# Fitting a small binder to a greasy patch ringed with charge

The target is a ferric uptake regulator (Fur family) from *Desulfocurvibacter africanus*; Fur proteins are metal-responsive regulators of gene expression. The site poses a mixed problem. Small nonpolar side chains form a shallow greasy surface, but arginines and acids stand close around it. A binder must cover the first without leaving the second badly matched.

The structures and the effects on binding described here are all computed; none has been measured.

Target sequence: MHMTEERDLFGRACREAGLKQTPQRMEVFREILAARDHPTVEALHGRIRERMPSLSLDTVYRTLAAFERCGLVCRVRCASGEARYDQALRPHQHMACTVCGVVTDFSWPEYEAMDLPRCVSEWGQPSVVHLVVEGICQACAAGREEEAKENACVSAD

Starting binder sequence: QKLVEVEVYVRGIPIPISAEIDDDDNDEDVLFLIRLRLRRILREKRAEFGGSRRINRSFIRAVIRQFLEEYRASQ

Predicted complex (target, then binder):
Amino acid sequence: MHMTEERDLFGRACREAGLKQTPQRMEVFREILAARDHPTVEALHGRIRERMPSLSLDTVYRTLAAFERCGLVCRVRCASGEARYDQALRPHQHMACTVCGVVTDFSWPEYEAMDLPRCVSEWGQPSVVHLVVEGICQACAAGREEEAKENACVSAD
Amino acid sequence: QKLVEVEVYVRGIPIPISAEIDDDDNDEDVLFLIRLRLRRILREKRAEFGGSRRINRSFIRAVIRQFLEEYRASQ
């Protein structure tokens, strides 16, 4: 994917979403598309300012908020503390390790096709639905087993 | 770019969909653009879709599916 294709998609996405296209917004969108690590606002800002030194952190924050409202990005719901963001071009889900904090993408087409329970439609108009998977990743589980073995081998004295 | 226009009727609700689509677009990009348009329509016509009418994933999916069928037929 090269720069021309990314710019074309962003301009069209702005028109469909009713967003004004600006160079600052284009750079935020470009950077979120390239990211694979579910960055925070500060991380995105740091990466973008190398190319656009005058870009403020607040501008990035407001841009991501506008993008989230329109569906250009999604907020990672299973991350701790700080808000983290991902692209919304390709529907996907997140799972987070509660030990190391690593967030991993996965795709669940059957879930994407599933209708929500009737109680939701009786409640109102859902605008967004998130699947949250949290637990202990295999790497951390293996580390916990190794720690348990080490602790079990330690003499009580 | 090609302007694609479709009017979709789902549960009696007419949803006019239009988008500029390039010949080079893959299905995922088309789906993304249509989702953005639908979210905008729902946001702007909230009163019309609130109250006694329910918008759910099945409704959105049906609209997108019909749009893609019309788009593919126009190829």
């Amino acid at each position: 994917m090269h720069m021309t294709e990314e710019r074309d998609l962003f301009g069209r996405a702005c028109r469909e979403a009713g967003l004004k296209q600006t160079p600052q917004r284009m750079e935020v969108f470009r950077e979120i598309l390239a990211a694979r690590d579910h960055p925070t606002v500060e991380a995105l800002h740091g990466r973008i300012r190398e190319r656009m030194p005058s870009l403020s952190l607040d501008t990035v924050y407001r841009t991501l908020a506008a993008f989230e409202r329109c569906g250009l990005v999604c907020r990672v719901r299973c991350a701790s503390g700080e808000a983290r963001y991902d692209q919304a071009l390709r529907p996907h889900q997140h799972m987070a390790c509660t030990v190391c904090g690593v967030v991993t993408d996965f795709s669940w087409p059957e879930y994407e096709a599933m209708d929500l329970p009737r109680c939701v439609s009786e409640w109102g108009q859902p605008s967004v639905v998130h699947l949250v998977v949290e637990g202990i990743c295999q790497a951390c589980a293996a580390g916990r087993e190794e720690e348990a073995k080490e602790n079990a081998c330690v003499s009580a004295d | 770019q090609k302007l694609v226009e479709v009017e979709v009727y789902v549960r009696g609700i007419p949803i006019p969909i239009s988008a500029e689509i390039d010949d080079d677009d893959n299905d995922e990009d088309v789906l993304f653009l249509i989702r953005l348009r639908l979210r905008r329509i729902l946001r702007e016509k909230r009163a019309e879709f609130g109250g006694s009418r329910r918008i759910n994933r099945s409704f959105i999916r049906a609209v997108i599916r019909q749009f893609l069928e019309e788009y593919r037929a126009s190829q």

The binder is a 75-residue minibinder. Its helix 1 lies along the target's Ala13, Ala17, Leu72 and Leu89, with Phe32, Leu33 and Leu36 facing them. Strand 2 and the loop after it approach the target's Arg12 and Arg15. Helix 2 brings Arg57 and Arg61 to the target's Glu112, Ala113 and Asp115. Each trial below changes the template, meaning the best design so far.

## Trial 1: E20L/L36I/R43Q/R53S

These substitutions fall on strand 2, helix 1 (two of them) and a loop. Together they are predicted to be helpful, and the result becomes the template. Leu20 gives up Glu20's salt bridge with the target's Arg15 but keeps the backbone hydrogen bond to Arg12. Ile36 still covers Ala13, Glu16, Ala17 and Leu72, losing only Gly71. Gln43 hydrogen-bonds to the backbone of Arg69 instead of Ala17, and Ser53 touches nothing. The contacts don't show which change matters.

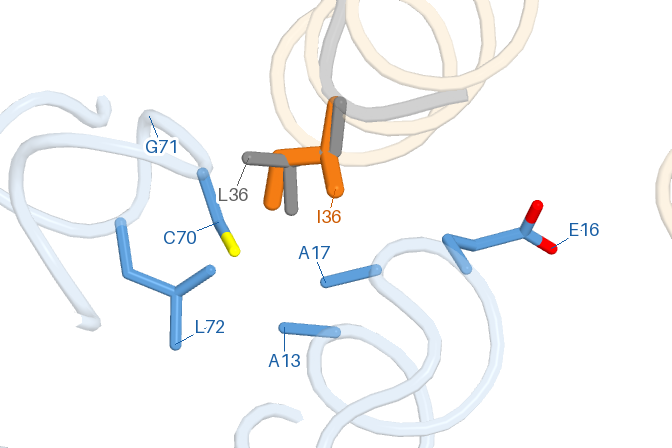
L36I on the binder, with the old side chain gray, the new one orange and the target's Ala13, Glu16, Ala17, Cys70, Gly71 and Leu72 blue. The close-ups each come from a single predicted structure, whose polar contacts are dashed; some don't hold up in repeat predictions, and the text doesn't count them.

## Trial 2: F32K/Q43T

Both substitutions are on helix 1. The pair is predicted to be strongly harmful, so the template stays. Phe32 sits against the target's Leu9, Ala13, Phe29, Leu72, Ala88 and Leu89, while Gln43 bonds to the backbone of Arg69. With the changes, the model finds no dependable placement for the binder. A likely reason is that Lys32 puts a charge against a nonpolar surface, though Q43T was not tested apart from it.

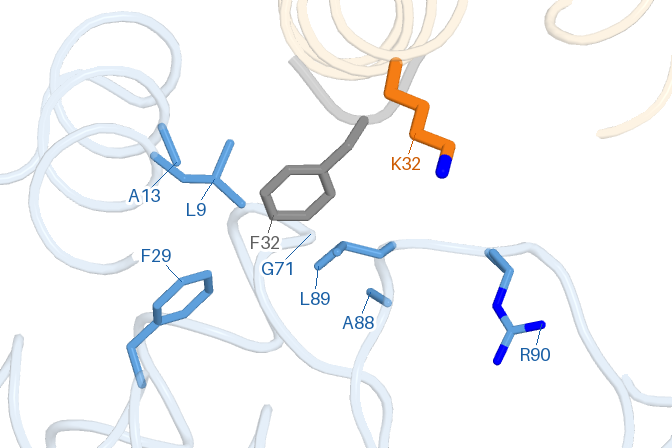
F32K laid onto the earlier design's pose, with the target's Leu9, Ala13, Phe29, Gly71, Ala88, Leu89 and Arg90.

## Trial 3: L20F/L33M

One substitution is on strand 2, the other on helix 1. This combination is predicted to be harmful and is not kept. Phe20 loses the backbone hydrogen bond to the target's Arg12, and Arg57 loses its bond to the backbone of Tyr111. Met33 keeps Leu33's contacts with Arg12, Ala13 and Glu16 and adds Leu9, so lost packing at 33 does not explain the result. The larger ring at 20 may disturb the strand's fit.

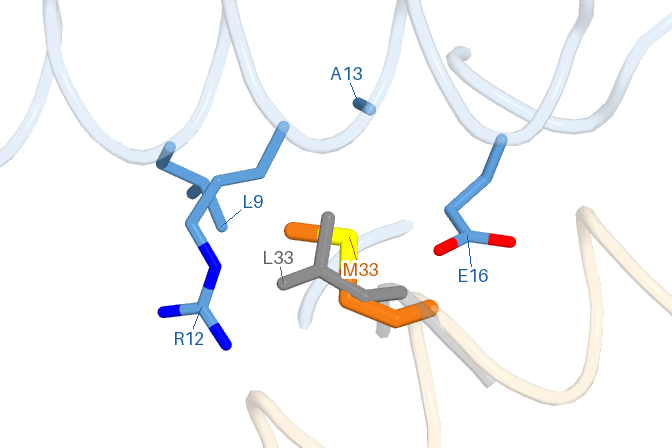
L33M, with the target's Leu9, Arg12, Ala13 and Glu16.

## Trial 4: I21L/L33F/R37K/R61Y

The substitutions span strand 2, helix 1 and helix 2. Their joint effect is predicted to be harmful; the template is unchanged. The whole binder shifts on the target. Leu20, Asp22 and Asp25 all let go of Arg12, and Tyr61 loses Arg61's contacts with Ala113. New ones appear, including a Lys37 salt bridge with Glu16, yet they don't seem to compensate. Four changes at once leave the cause of the shift open.

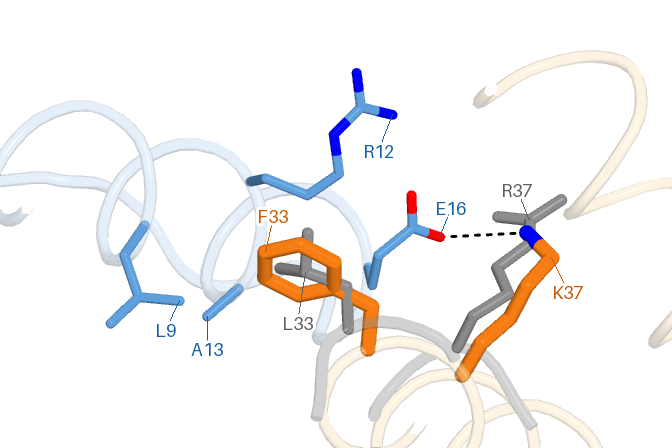
L33F and R37K, with the target's Leu9, Arg12, Ala13 and Glu16.

## Trial 5: I36L/R37M

These are neighbors on helix 1. Making both changes is predicted to be harmful, and the template stands. Leu36 regains Gly71 but loses Ile36's packing on the target's Glu16 and Ala17. Met37 still packs on Glu16, though without a charge to match that acid, which may cost something. Phe32 also loses Leu9. The two effects cannot be separated.

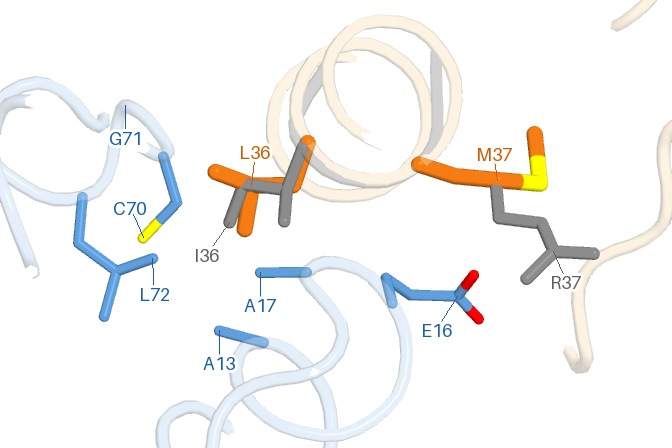
I36L and R37M, with the target's Ala13, Glu16, Ala17, Cys70, Gly71 and Leu72.

## Trial 6: L20F/D25E/L33F/R35E

Strand 2, the following loop and helix 1 all change here. The set is predicted to be strongly harmful and is dropped. In the template, Asp25 pairs with the target's Arg12, and Arg35 hydrogen-bonds to the backbone of Ala88 and Leu89 while packing on Pro91. The variant has no settled placement in the model. Reversing the charge at 35 probably forfeits those bonds, but the other three changes may contribute.

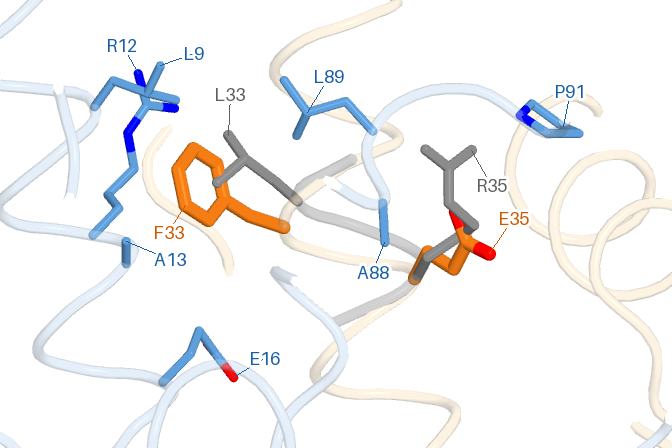
L33F and R35E, with the target's Leu9, Arg12, Ala13, Glu16, Ala88, Leu89 and Pro91.

## Trial 7: I21S/I36F/S58G/R61V

Strand 2, helix 1 and helix 2 are altered together. The outcome is predicted to be strongly harmful, leaving the template as it was. Ile36 covers the target's Ala13, Glu16, Ala17 and Leu72; Ser58 bonds to Asp115 through both backbone and side chain; Arg61 bonds to the backbone of Ala113. The model cannot place the variant reliably. Gly58 and Val61 have no polar side chain to replace those bonds, and Phe36 may be too bulky, but no single culprit is isolated.

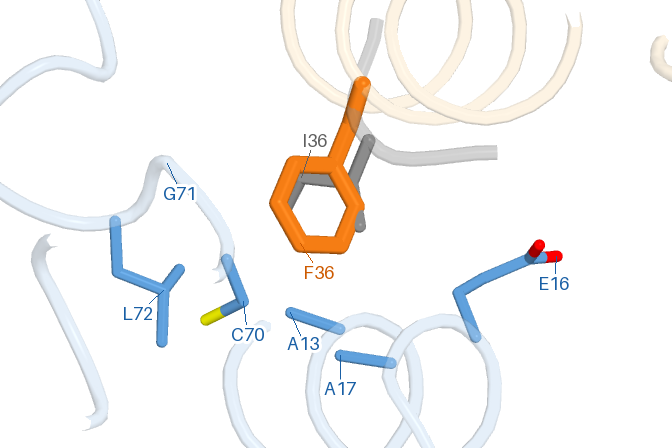
I36F, with the target's Ala13, Glu16, Ala17, Cys70, Gly71 and Leu72.

## Trial 8: P14R/G51S

One substitution is on strand 2, the other in a loop. The pair is predicted to be helpful and is carried into the template. Neither new side chain has a steady contact with the target. Elsewhere, Leu20 now packs on Arg15, while Asp22 comes near the like-charged Asp8. These small changes don't account for the gain.

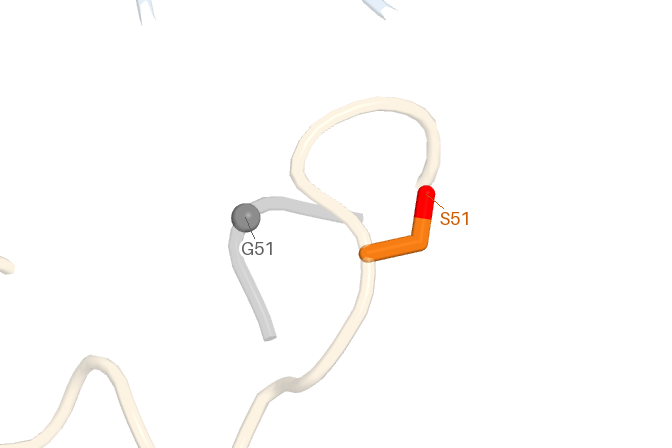
G51S, with the old binder laid onto the new pose and no target residue close enough to be drawn.

## Trial 9: A19G/R37D/R57E

These changes touch strand 2, helix 1 and helix 2. Combined, they are predicted to be strongly harmful, so the template holds. Arg37 forms a salt bridge with the target's Glu16. Arg57 bonds to Tyr111 and its backbone, packs on Met114, and uses its own backbone to bond to Asp115. No trustworthy arrangement survives. Two positive charges become negative near target acids, a plausible source of repulsion.

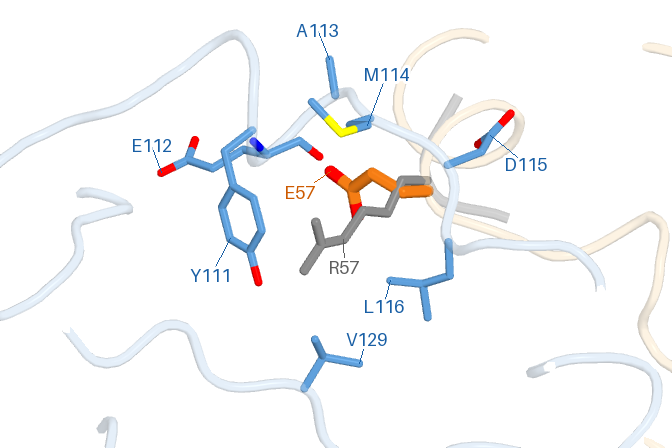
R57E laid onto the earlier design's pose, with the target's Tyr111, Glu112, Ala113, Met114, Asp115, Leu116 and Val129.

## Trial 10: R39E/R61I

Helix 1 and helix 2 each change once. The double substitution is predicted to be strongly harmful and is rejected. Arg39 bonds to the backbone of the target's Arg69 and packs on Cys70 and Gly71; Glu39 keeps none of this. Ile61 still packs on Ala113, as Arg61 did. Arg35 also loses its bond to the backbone of Leu89 and its packing on Pro91. The shorter, negative Glu39 probably cannot replace arginine here, though R61I remains a possible contributor.

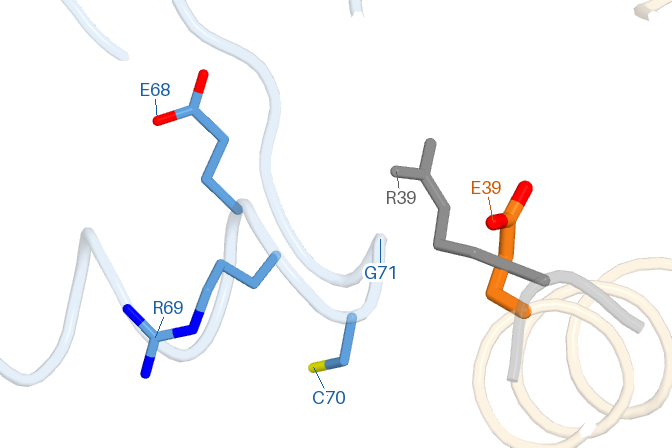
R39E, with the target's Glu68, Arg69, Cys70 and Gly71.

## Trial 11: L33F/R46K

Both substitutions are on helix 1. They are predicted to be strongly harmful together; the template does not change. Phe33 touches the same target residues as Leu33: Leu9, Arg12, Ala13 and Glu16. But Phe32 loses Ala13 and Phe29, Asp29 loses Leu9, and Lys46 loses Arg46's hydrogen bond to Gln125. The larger ring may be crowding its neighbors, an effect that a list of its own contacts would miss.

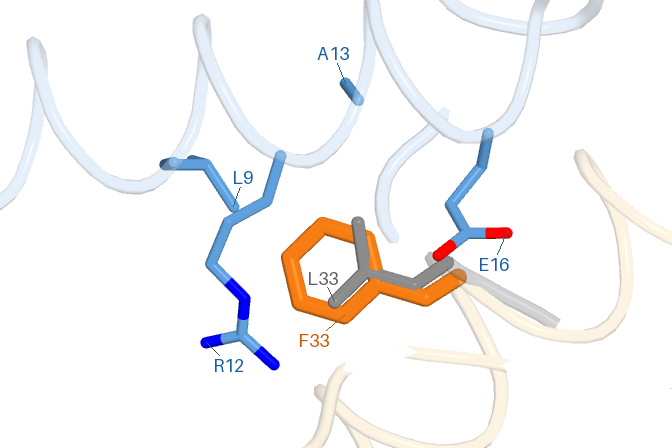
L33F, with the target's Leu9, Arg12, Ala13 and Glu16.

## Trial 12: F32Y/R40Y

Two helix 1 residues become tyrosine. This is predicted to be strongly harmful, and the template remains. Phe32 lies against Leu9, Ala13, Phe29, Leu72, Ala88 and Leu89 of the target, and Arg40 bonds to the backbone of Arg15 while packing on Ala17. The model gives no reliable placement for the variant. Tyr32 adds a polar group to a greasy contact, and Tyr40 removes a charge; either could matter.

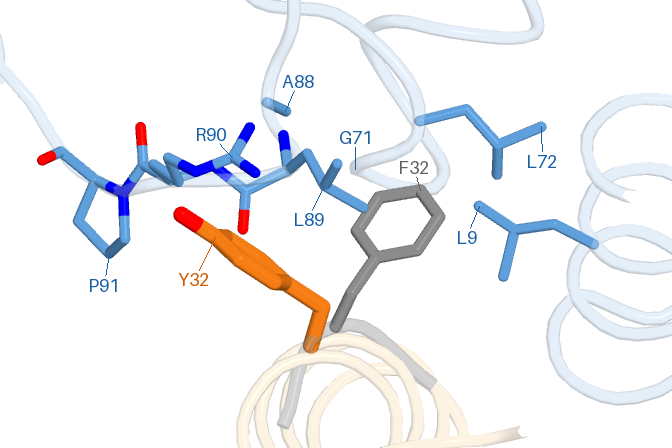
F32Y laid onto the earlier design's pose, with the target's Leu9, Gly71, Leu72, Ala88, Leu89, Arg90 and Pro91.

## Trial 13: D29T/Q43R/N56S

Two substitutions are on helix 1 and one is in the loop before helix 2. As a set they are predicted to be helpful, and they enter the template. Thr29 touches the target's Leu9 only lightly, Arg43 sits near the like-charged Arg69, and Ser56 exchanges packing on Asp115 for a hydrogen bond to it. Several other contacts disappear, including Arg46's bond to Gln125. Apart from the new Ser56 bond, the contacts give little reason for the gain.

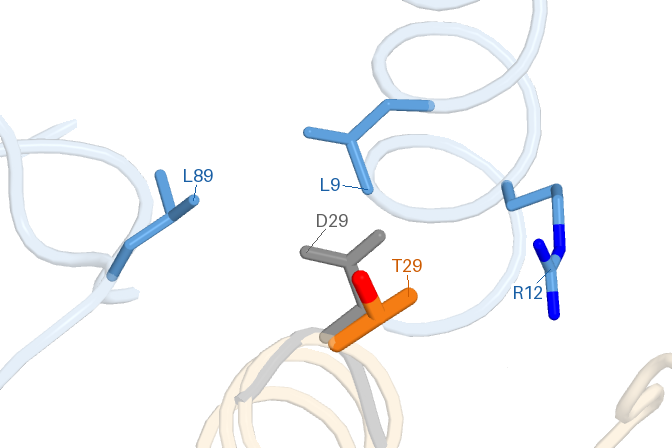
D29T, with the target's Leu9, Arg12 and Leu89.

## Trial 14: A19Y/L20Q/I36W

Two strand 2 residues and one on helix 1 change. The trio is predicted to be strongly harmful, so the template is retained. Leu20 packs on the target's Arg15, and its backbone bonds to Arg12; Ile36 packs on Ala13, Glu16, Ala17, Gly71 and Leu72. The variant has no well-defined placement. Trp36 may be too large for this close contact, but the strand changes are not ruled out.

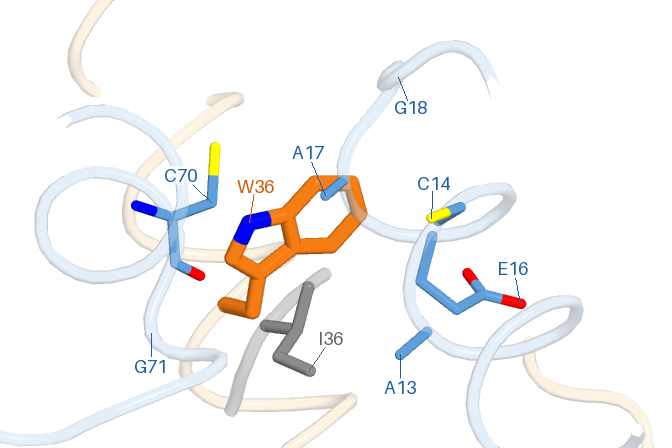
I36W laid onto the earlier design's pose, with the target's Ala13, Cys14, Glu16, Ala17, Gly18, Cys70 and Gly71.

## Trial 15: D25Q/R37N/R57F

A loop residue and one on each helix lose their charges. That is predicted to be strongly harmful, and the template survives intact. Gln25 replaces a salt bridge to the target's Arg12 with a hydrogen bond, and Asn37 still reaches Glu16. Phe57 loses Arg57's bonds to the backbone of Tyr111 and Met114, and packs on Val129 instead. Ser58 also lets go of Asp115. Losing arginine's polar reach at 57 is a likely, though not isolated, cost.

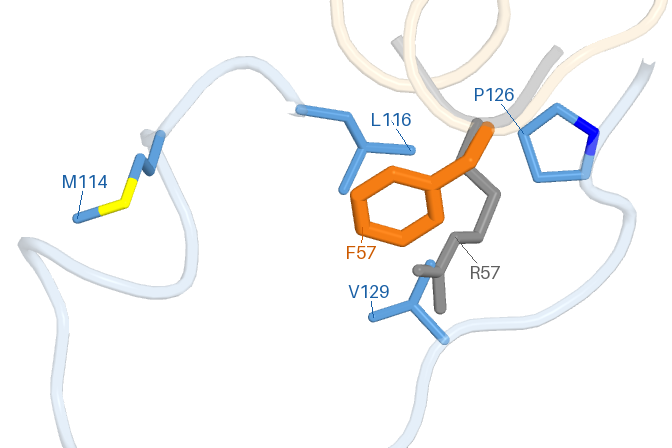
R57F, with the old binder laid onto the new pose and the target's Met114, Leu116, Pro126 and Val129.

## Trial 16: A19L/L20R

These are adjacent strand 2 residues. Changing both is predicted to be helpful and updates the template. Leu19 now packs on the target's Glu16, which Ala19 hardly reached. At 20, the backbone bond to Arg12 persists and another to Glu16 appears. Arg20 still packs on Arg15 despite their like charges. The added contacts with Glu16 may outweigh that mismatch.

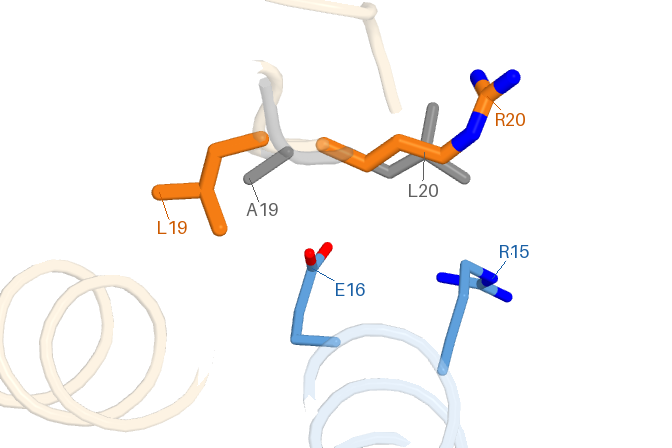
L20R and A19L, with the target's Arg15 and Glu16.

## Trial 17: L3E/E5R/Q66R

Two substitutions are on strand 1 and one is on helix 2. They are predicted to be harmless, with no real change either way, and the template is kept. None of the three positions has a steady contact with the target before or after, which fits the flat result.

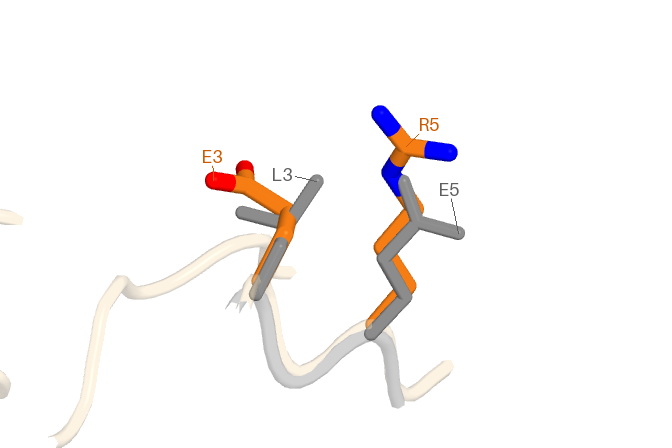
L3E and E5R, with no target residue close enough to be drawn.

## Trial 18: E28I/R37D

Both substitutions are on helix 1. The pair is predicted to be strongly harmful and is not adopted. Glu28 packs on the target's Leu89 and Arg90 and forms a salt bridge with Arg90; Arg37 lies near Glu16. The model loses any firm placement. Ile28 cannot pair with Arg90, and Asp37 brings a negative charge toward an acid, so both changes are suspect.

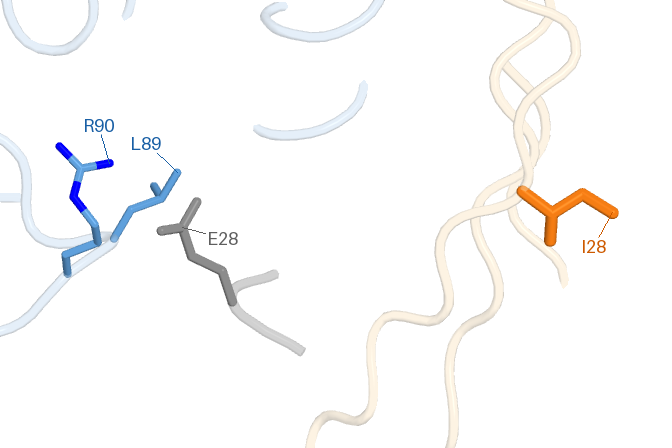
E28I laid onto the earlier design's pose, with the target's Leu89 and Arg90.

## The best design

The template after A19L/L20R is the overall best, and is predicted to be far better than the starting binder.

Final binder sequence: QKLVEVEVYVRGIRIPISLRIDDDDNDETVLFLIRIRLRRILREKRAEFGSSSRISRSFIRAVIRQFLEEYRASQ

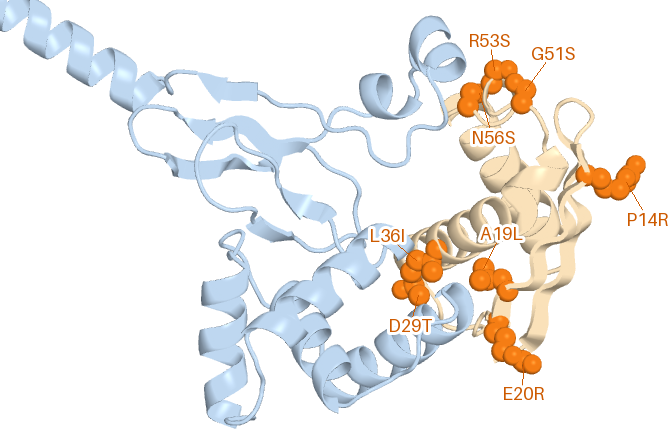
The whole final complex, with the target pale blue, the binder pale orange and the side chains that differ from the start shown as orange spheres.

## What this target wants from a binder

The predictions favor a nonpolar center on helix 1. Phe32 covers the target's Leu9, Phe29, Leu72 and Leu89, and both lysine and tyrosine there appear in strongly harmful sets. Leu33 is best left alone: methionine and phenylalanine never appear in a helpful trial, even when they keep its contacts. At 36, a compact isoleucine is favored; phenylalanine and tryptophan come with severe losses, and a return to leucine with a plain one. All these changes had companions, so the blame is shared.

Around that center, charge should match the target. The predictions favor an acid at 28 for Arg90 and at 25 for Arg12, and arginines at 35, 39 and 40 that reach the target's backbone. Arginine at 37 suits Glu16; every replacement tried there sits in a losing set. On helix 2, Arg57 and Ser58 serve the stretch from Tyr111 to Asp115, and Arg61 adds contact with Ala113. Reversing these charges, or trading these arginines for nonpolar or aromatic residues, is best avoided, though no trial isolates one of them.

The edge is more forgiving. Position 20 accepts leucine or arginine in helpful sets, while phenylalanine and glutamine appear only in harmful ones. Its backbone bond to Arg12 persists in both helpful versions, so it is worth protecting. Like charges nearby, as at 20 and 43, need not rule out a gain. Positions far from the target, such as 3, 5 and 66, can change with little predicted effect, but P14R/G51S is a reminder that contacts alone do not explain every improvement.